The target is a DUF3850 domain-containing protein from Syntrophaceae: MRHELKTDGDVFQAVLDGRKTYELRFDDRDYKIDDELLLREVKYTGEEMRNGKPLVYTGSAILVRVTHILRGPAYGLMEGWVIMSIIRAVKDSQE

The starting binder is a nanobody (VHH): QVQLQESGGGLVQPGGSLRLSCAASGRSISIYLASWFRQAPGKEREFVAVASRYRGRKFYADSVQGRFTVSRDDAKNTVYLQMNSLKPEDTAVYYCAISFDDRPFLGYYYWGQGTQVTVSS

In silico complex, binder last:
């Protein structure tokens, strides 16, 4: 299953650079191991959008695959939330 | 701006029921997560229930599972909490909170002013 998710620019860059290897989300998609996440970069932060800026996608995206899931409640993670370990799916496509 | 107003609180006997409502007004936004929290005197605010716009997924704190039901009416921008089999331990100020998209942006919830629920004989 592939899920589309909005991603702030600095977080997007961290995933691209291999520095951020996890995703924290509310589990309304019923995430499973081996699901794909299409992380779509957005122009404005959540704070900027809360203050009235529109949703604008930059056109950049990263495809990642879920390899492990920690489900709340646990370790301060709230009920209904998950932390997912992710790897870049691009490496599986023979660079 | 978005404003949230809770209503439906009050005094009720143990075993009774209440239905809380939370109406969103002001700037038009799409409600993504609709949540209820509560805070009893001298305690930290605690999670009660949440409903997502996506596929109607819902989660509850263990202490209210089976007794409380969260629901939403997106056409009316209103969130509900049906509270049944109320116990003195449910006494608290109940807060409605909403988010507007799938990013984990805990500092951007809009919060209501709270409504008092008192369960006492």
């Amino acid at each position: 299953m592939r899920h589309e998710l909005k991603t702030d620019g600095d977080v997007f860059q961290a995933v691209l650079d291999g520095r951020k290897t996890y995703e924290l989300r509310f589990d309304d998609r019923d995430y499973k191991i081996d699901d794909e996440l299409l992380l779509r970069e957005v122009k404005y932060t959540g704070e900027e959008m809360r203050n009235g800026k529109p949703l604008v996608y930059t056109g950049s995206a990263i495809l990642v695959r879920v390899t492990h899931i920690l489900r709340g409640p646990a370790y301060g993670l709230m009920e209904g939330w998950v932390i997912m370990s992710i790897i870049r799916a691009v490496k599986d496509s023979q660079e | 701006q978005v404003q949230l107003q809770e209503s439906g609180g009050g005094l009720v006997q143990p075993g009774g029921s209440l239905r809380l409502s939370c109406a969103a007004s002001g700037r038009s936004i799409s409600i993504y997560l609709a949540s209820w929290f509560r805070q009893a005197p001298g305690k930290e605010r605690e999670f009660v229930a949440v409903a997502s716009r996506y596929r109607g997924r819902k989660f509850y704190a263990d202490s209210v599972q089976g007794r409380f039901t969260v629901s939403r009416d997106d056409a009316k921008n209103t969130v509900y909490l049906q509270m049944n089999s109320l116990k003195p331990e449910d006494t608290a100020v109940y807060y409605c909170a909403i988010s507007f998209d799938d990013r984990p942006f805990l500092g951007y919830y809009y919060w209501g002013q709270g409504t008092q629920v008192t369960v006492s004989s």

Residues are numbered sequentially along each chain, without an antibody numbering scheme. The site combines a hydrophobic patch (L24, F26, W81), basic residues (K6, R25, R29), acidic residues (D8, D28, D30) and a helical stretch from G46 to R50. The binder's CDR1 and CDR2 loops gather around target F26 and D28, while CDR3 spans the basic residues and the helix. All structures and outcomes described here are computational predictions, untested by experiment. Each mutant is built on and compared with the template, meaning the best design so far.

## Mutant 1: S30D/D102E

The affinity of S30D/D102E is estimated to be higher than that of the starting template. In CDR3, E102 keeps the aspartate's salt bridges to target R25 and R29 and its hydrogen bond to the K6 backbone, and adds packing against K6. Position 30 in CDR1 makes no persistent contact in either form, so the longer acid is the likelier cause, though it is not isolated. Both mutations are carried forward.

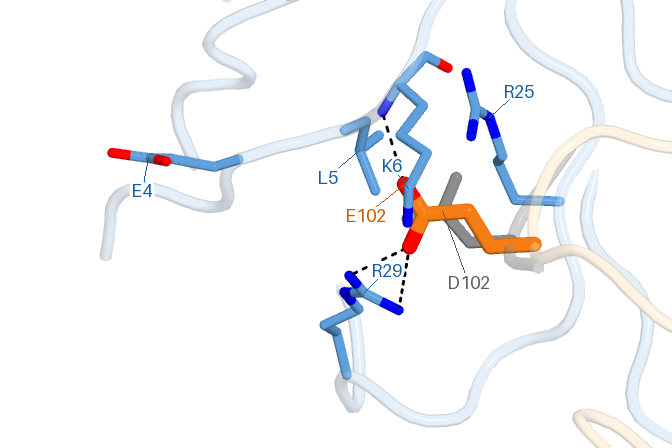
D102E near target K6, R25 and R29, with the old side chain in gray, the new one in orange and target residues in blue. Only one of the repeated predictions is pictured each time, with dashes for its possible hydrogen bonds; the discussion ignores those that don't recur across predictions.

## Mutant 2: F100D/R103Y

One would expect F100D/R103Y to bind far more weakly than the template. In the template's CDR3, F100 only grazes target R50, whereas R103 pairs with D8, lies against K6 and T7, and hydrogen-bonds to the Y44 backbone. The mutant cannot be placed reliably on the target, so blaming the loss of the arginine remains an inference.

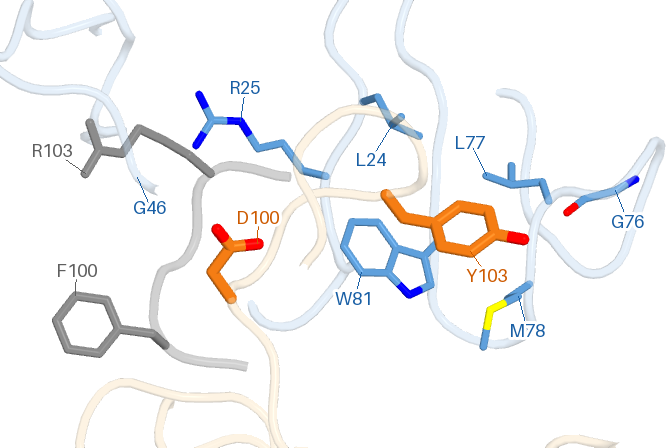
F100D/R103Y laid onto the template's pose, near target L24, R25, G46 and W81.

## Mutant 3: R103Y/Y109D

Assessed for binding, R103Y/Y109D is predicted to hold the target less strongly than the template does. Y103 rests against target T7 and R25 but lacks the arginine's bonds to D8 and Y44, and the binder's neighbouring E102 lets go of K6. New salt bridges from CDR3 residues D109 and D101 to target R50 apparently do not compensate.

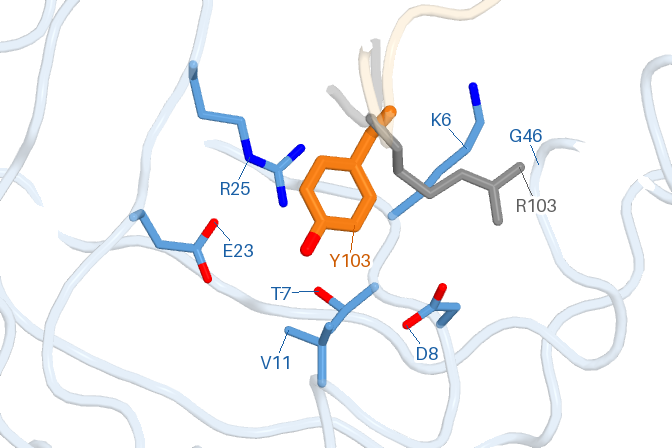
R103Y among target K6, T7, D8 and R25.

## Mutant 4: F105Q/L106D

Next to the template, F105Q/L106D is predicted to bind better. In CDR3, F105 lay against target G46, while Q105 only brushes D8 and V11. D106, replacing a leucine with no lasting contact, takes over G46 and hydrogen-bonds to the G46 and E47 backbone. Aspartate suits the exposed amides at the start of a helix, which may outweigh repulsion from nearby target D8 and E47. Both mutations join the template.

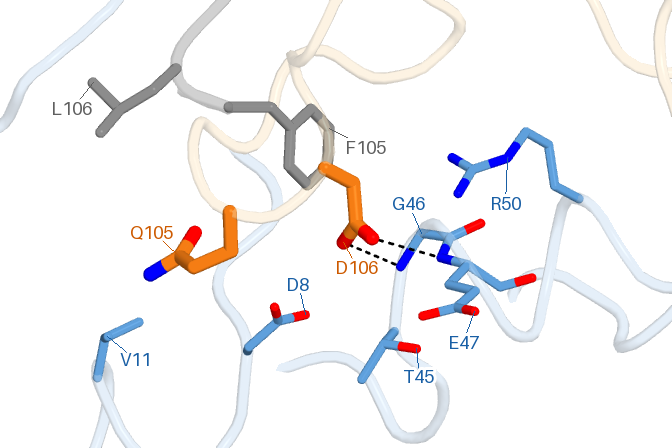
F105Q/L106D near target D8, V11, G46 and E47, with the old binder laid onto the new pose.

## Mutant 5: E102I

The estimated affinity of E102I is far below the template's. Isoleucine touches target W81 and bonds to R25 through its own backbone, but cannot replace the salt bridges to R25 and R29, and the bond to K6 is lost. This basic cluster appears to need an acidic partner.

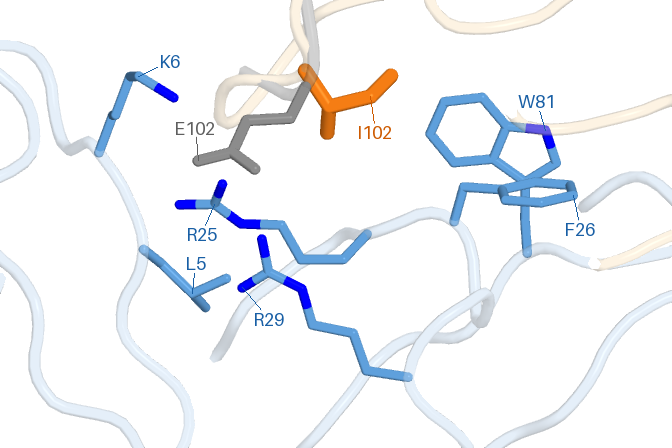
E102I beside target K6, R25, R29 and W81.

## Mutant 6: R57K

R57K would be expected to bind about as tightly as the template, and is not retained. In CDR2, lysine stays against target D28 but gives up the arginine's salt bridge to D30 and hydrogen bond to the D27 backbone. Those interactions therefore seem to contribute little.

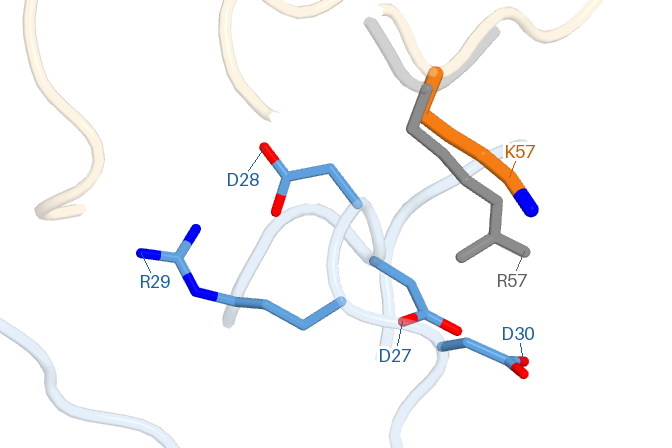
R57K beside target D27, D28 and D30.

## Mutant 7: E102D/D106R

Modelled binding of E102D/D106R is much weaker than the template's. D102 still pairs with target R25 and R29 but loses K6. R106 makes only glancing contact with target D8 and forfeits the backbone bonds to G46 and E47. Although arginine complements the nearby acids in charge, it cannot accept hydrogen bonds as aspartate does; either mutation may account for the drop.

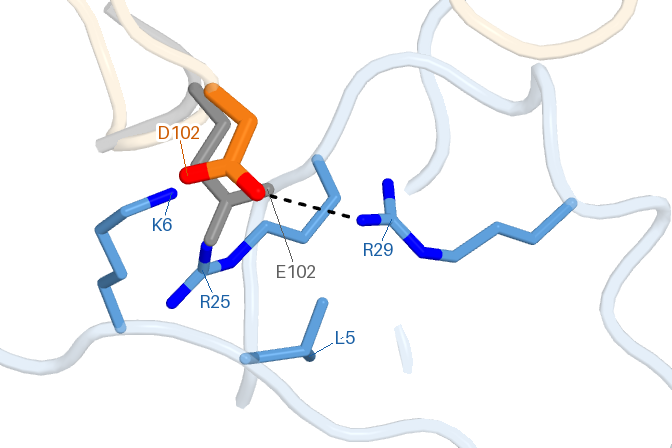
E102D beside target K6, R25 and R29.

## Mutant 8: Y32I

Compared with the template, Y32I is predicted to bind far worse. The CDR1 tyrosine hydrogen-bonds to target D28, whereas isoleucine has no hydroxyl and finds no stable contact. Binder S52 also loses its packing against D28, and binder D106 its bond to E47, suggesting that the tyrosine helps seat the wider interface.

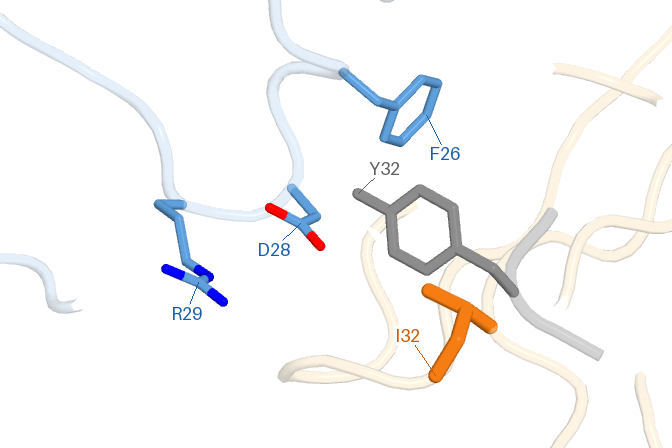
Y32I near target F26, D28 and R29.

## Mutant 9: S52T/Y110V

The affinity of S52T/Y110V is estimated to be lower than the template's. In CDR2, T52 still lies against target F26 and D28 but loses the serine's hydrogen bond to D28, perhaps because the added methyl reorients the hydroxyl. In CDR3, V110 loses the tyrosine's hydrogen bond to target R50. The two effects cannot be separated.

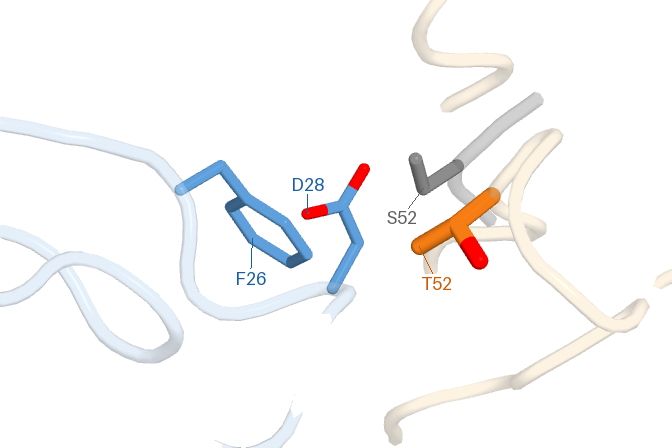
S52T beside target F26 and D28.

## Mutant 10: R27T/D106H

One would expect much weaker binding from R27T/D106H than from the template. The mutations remove CDR1 residue R27, which bonds to the backbone of target N51, and the aspartate that bonds to the helix at G46 and E47. No dependable bound arrangement emerges, so the new contacts are unknown.

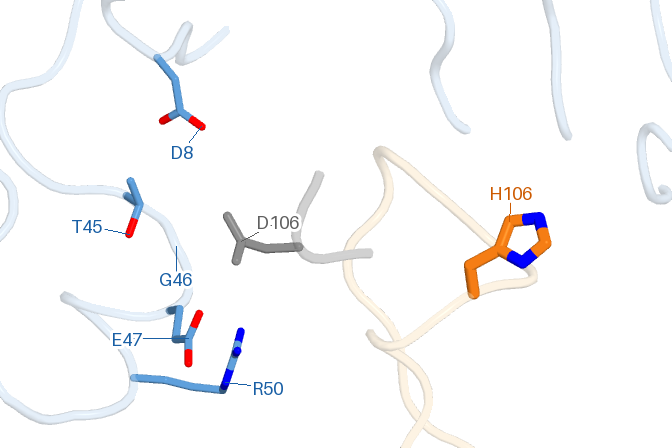
D106H laid onto the template's pose, near target D8, G46 and E47.

## Mutant 11: R27A/Y54W

When its binding is modelled, R27A/Y54W roughly matches the template, which stays unchanged. W54 in CDR2 covers target D28 and R29 as tyrosine did, while A27 loses target N51 and binder S52 disengages from D28. R27 thus looks dispensable, which points tentatively to D106H as the main liability in the previous mutant.

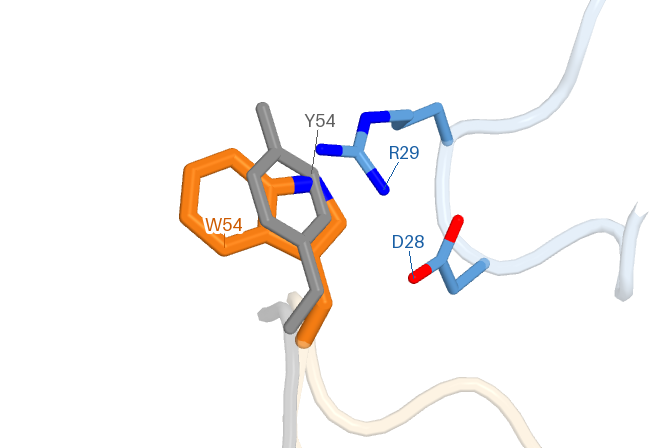
Y54W beside target D28 and R29.

## Mutant 12: L33A

Next to the template, L33A is computed to bind far worse. The CDR1 leucine sits against target F26 and W81, and with alanine the binder has no trustworthy placement. A methyl group is probably too small to cover these aromatic rings, implying that L33 is a hydrophobic anchor.

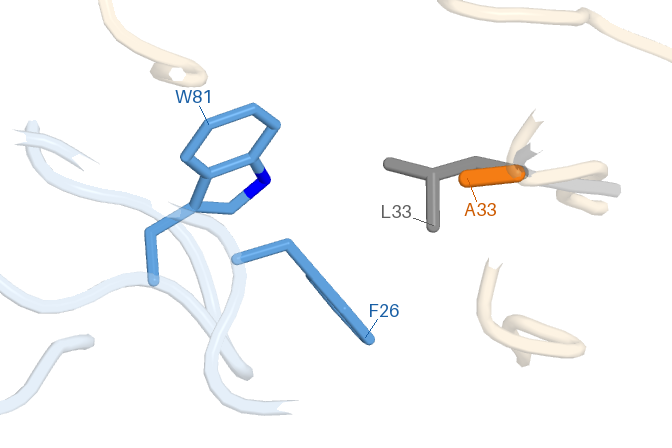
L33A laid onto the template's pose, beside target F26 and W81.

## Mutant 13: D101L/E102D

D101L/E102D has a lower estimated affinity than the template. L101 in CDR3 keeps contact with target G46 and adds M49, but D102 loses K6 and retains a salt bridge only to R29. Binder D106 also leaves G46. The added hydrophobic contact seems insufficient to offset these losses.

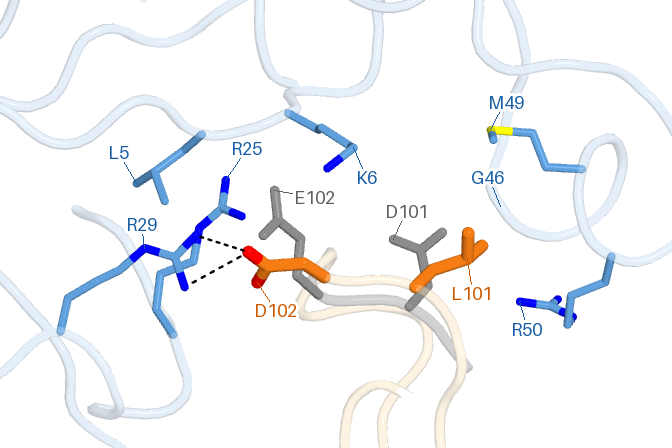
D101L/E102D near target K6, R25, R29, G46 and M49.

## Mutant 14: K58T

One would expect K58T to bind about as tightly as the template. Neither side chain at this CDR2 position engages the target consistently, which fits the neutral result. The template keeps its lysine.

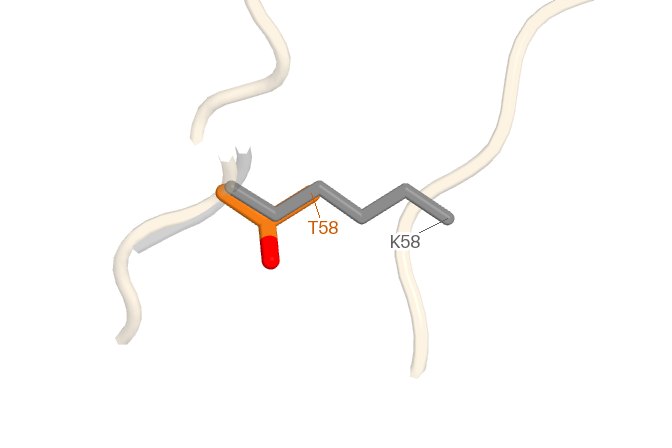
K58T, with no target residue close enough to be drawn.

## Mutant 15: P104D

Assessed against the target, P104D is predicted to bind less strongly than the template. The CDR3 proline lies against target L24 and R25, whereas aspartate pairs with R50 instead. Binder E102 loses its salt bridge to R25 and binder D106 its bond to G46, suggesting that proline holds the loop in a shape that serves its neighbours.

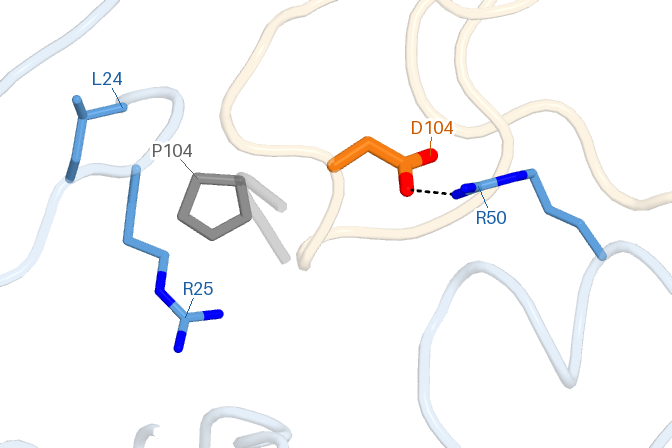
P104D with target L24, R25 and R50.

## Mutant 16: E102D/Y109D

Relative to the template, E102D/Y109D is modelled as binding worse. D102 keeps the salt bridges to target R25 and R29, but again loses K6 and now sits near the like charge of D28. D109 pairs with target R50 where tyrosine had no regular partner, yet, as in mutant 3, this does not rescue the combination.

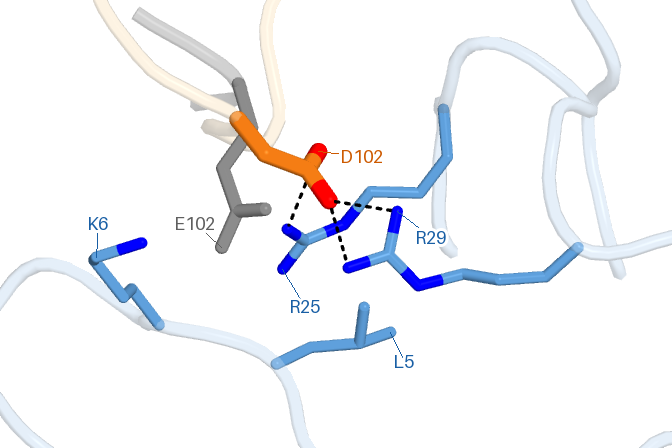
E102D near target L5, K6, R25 and R29.

## Mutant 17: Y32R/R103P

The affinity of Y32R/R103P is estimated to be far lower than the template's. R32 replaces the hydrogen bond to target D28 with a salt bridge, but approaches the positive R29. P103 nestles among target residues including K6, V42 and M49, without the arginine's bonds to D8 and Y44. Binder E102 also loses its salt bridges, possibly because proline distorts CDR3.

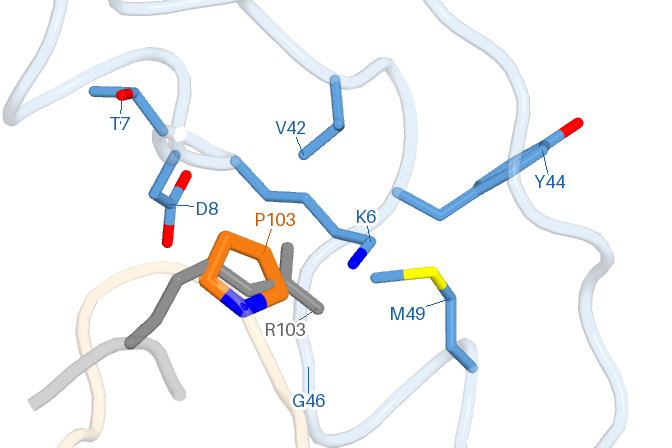
R103P among target K6, D8, V42, Y44 and M49.

## Mutant 18: S28Q

S28Q would be expected to bind more tightly than the template, and is carried forward. Neither residue at this CDR1 position keeps a contact with the target. Elsewhere, binder D106 is no longer close to the charge of target E47, and binder R57 loses target D30. The contacts do not clearly explain the gain.

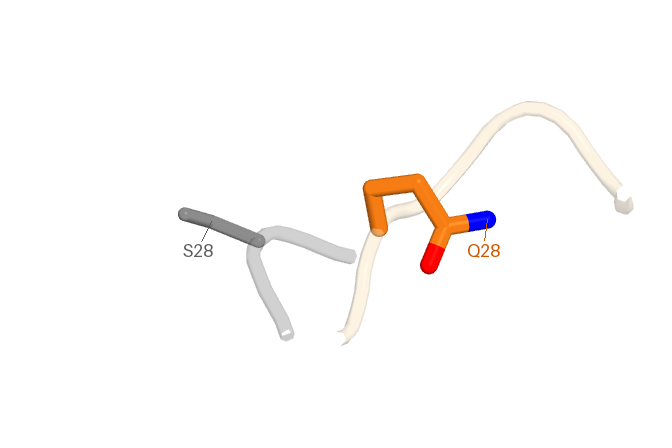
S28Q, with no target residue near enough to be drawn.

## Mutant 19: E102T

Computed binding of E102T is much weaker than the template's. In this template, E102 forms salt bridges with target K6, R25 and R29, whereas the short, neutral threonine scarcely reaches K6 and R25. Together with E102I, this suggests that neither a hydroxyl nor a hydrophobic group can replace the carboxylate.

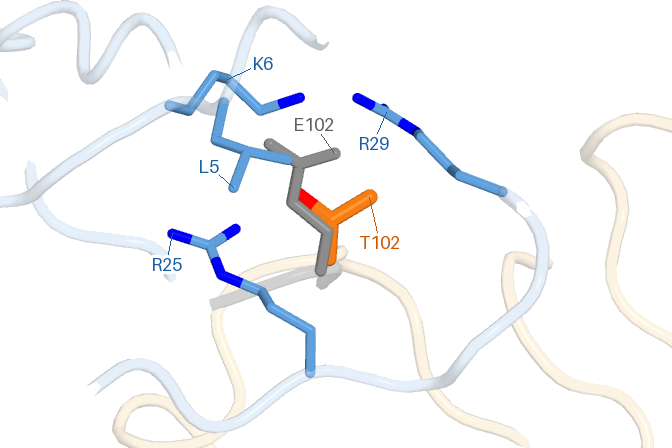
E102T beside target K6, R25 and R29.

## The resulting design

The best design overall carries S28Q/S30D/D102E/F105Q/L106D and is predicted to bind far better than the starting nanobody.

Its sequence is: QVQLQESGGGLVQPGGSLRLSCAASGRQIDIYLASWFRQAPGKEREFVAVASRYRGRKFYADSVQGRFTVSRDDAKNTVYLQMNSLKPEDTAVYYCAISFDERPQDGYYYWGQGTQVTVSS

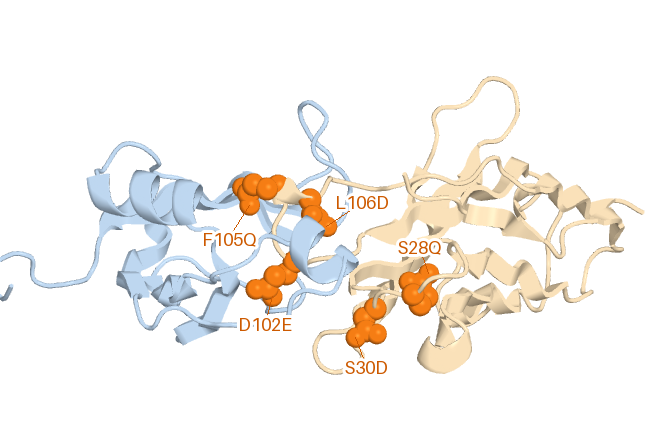
The final complex, with the target in pale blue, the binder in pale orange and side chains that differ from the start as orange spheres.

The predictions favor a binder that satisfies the target's charged groups while covering its aromatic patch. Single mutations give the firmest support to glutamate at 102 facing target K6, R25 and R29, leucine at 33 against F26 and W81, tyrosine at 32 bonding to D28, and proline at 104 against L24. Paired mutations suggest, less directly, arginine at 103 for target D8 and aspartate at 106 beside G46, although the latter shows only packing in the final complex.

Binder positions 27, 54, 57 and 58 each tolerate at least one substitution. The predictions disfavor shortening or neutralizing the acid at 102, shrinking the hydrophobic side chain at 33, removing the hydrogen-bonding ring at 32, and trading the established CDR3 contacts for a salt bridge to target R50.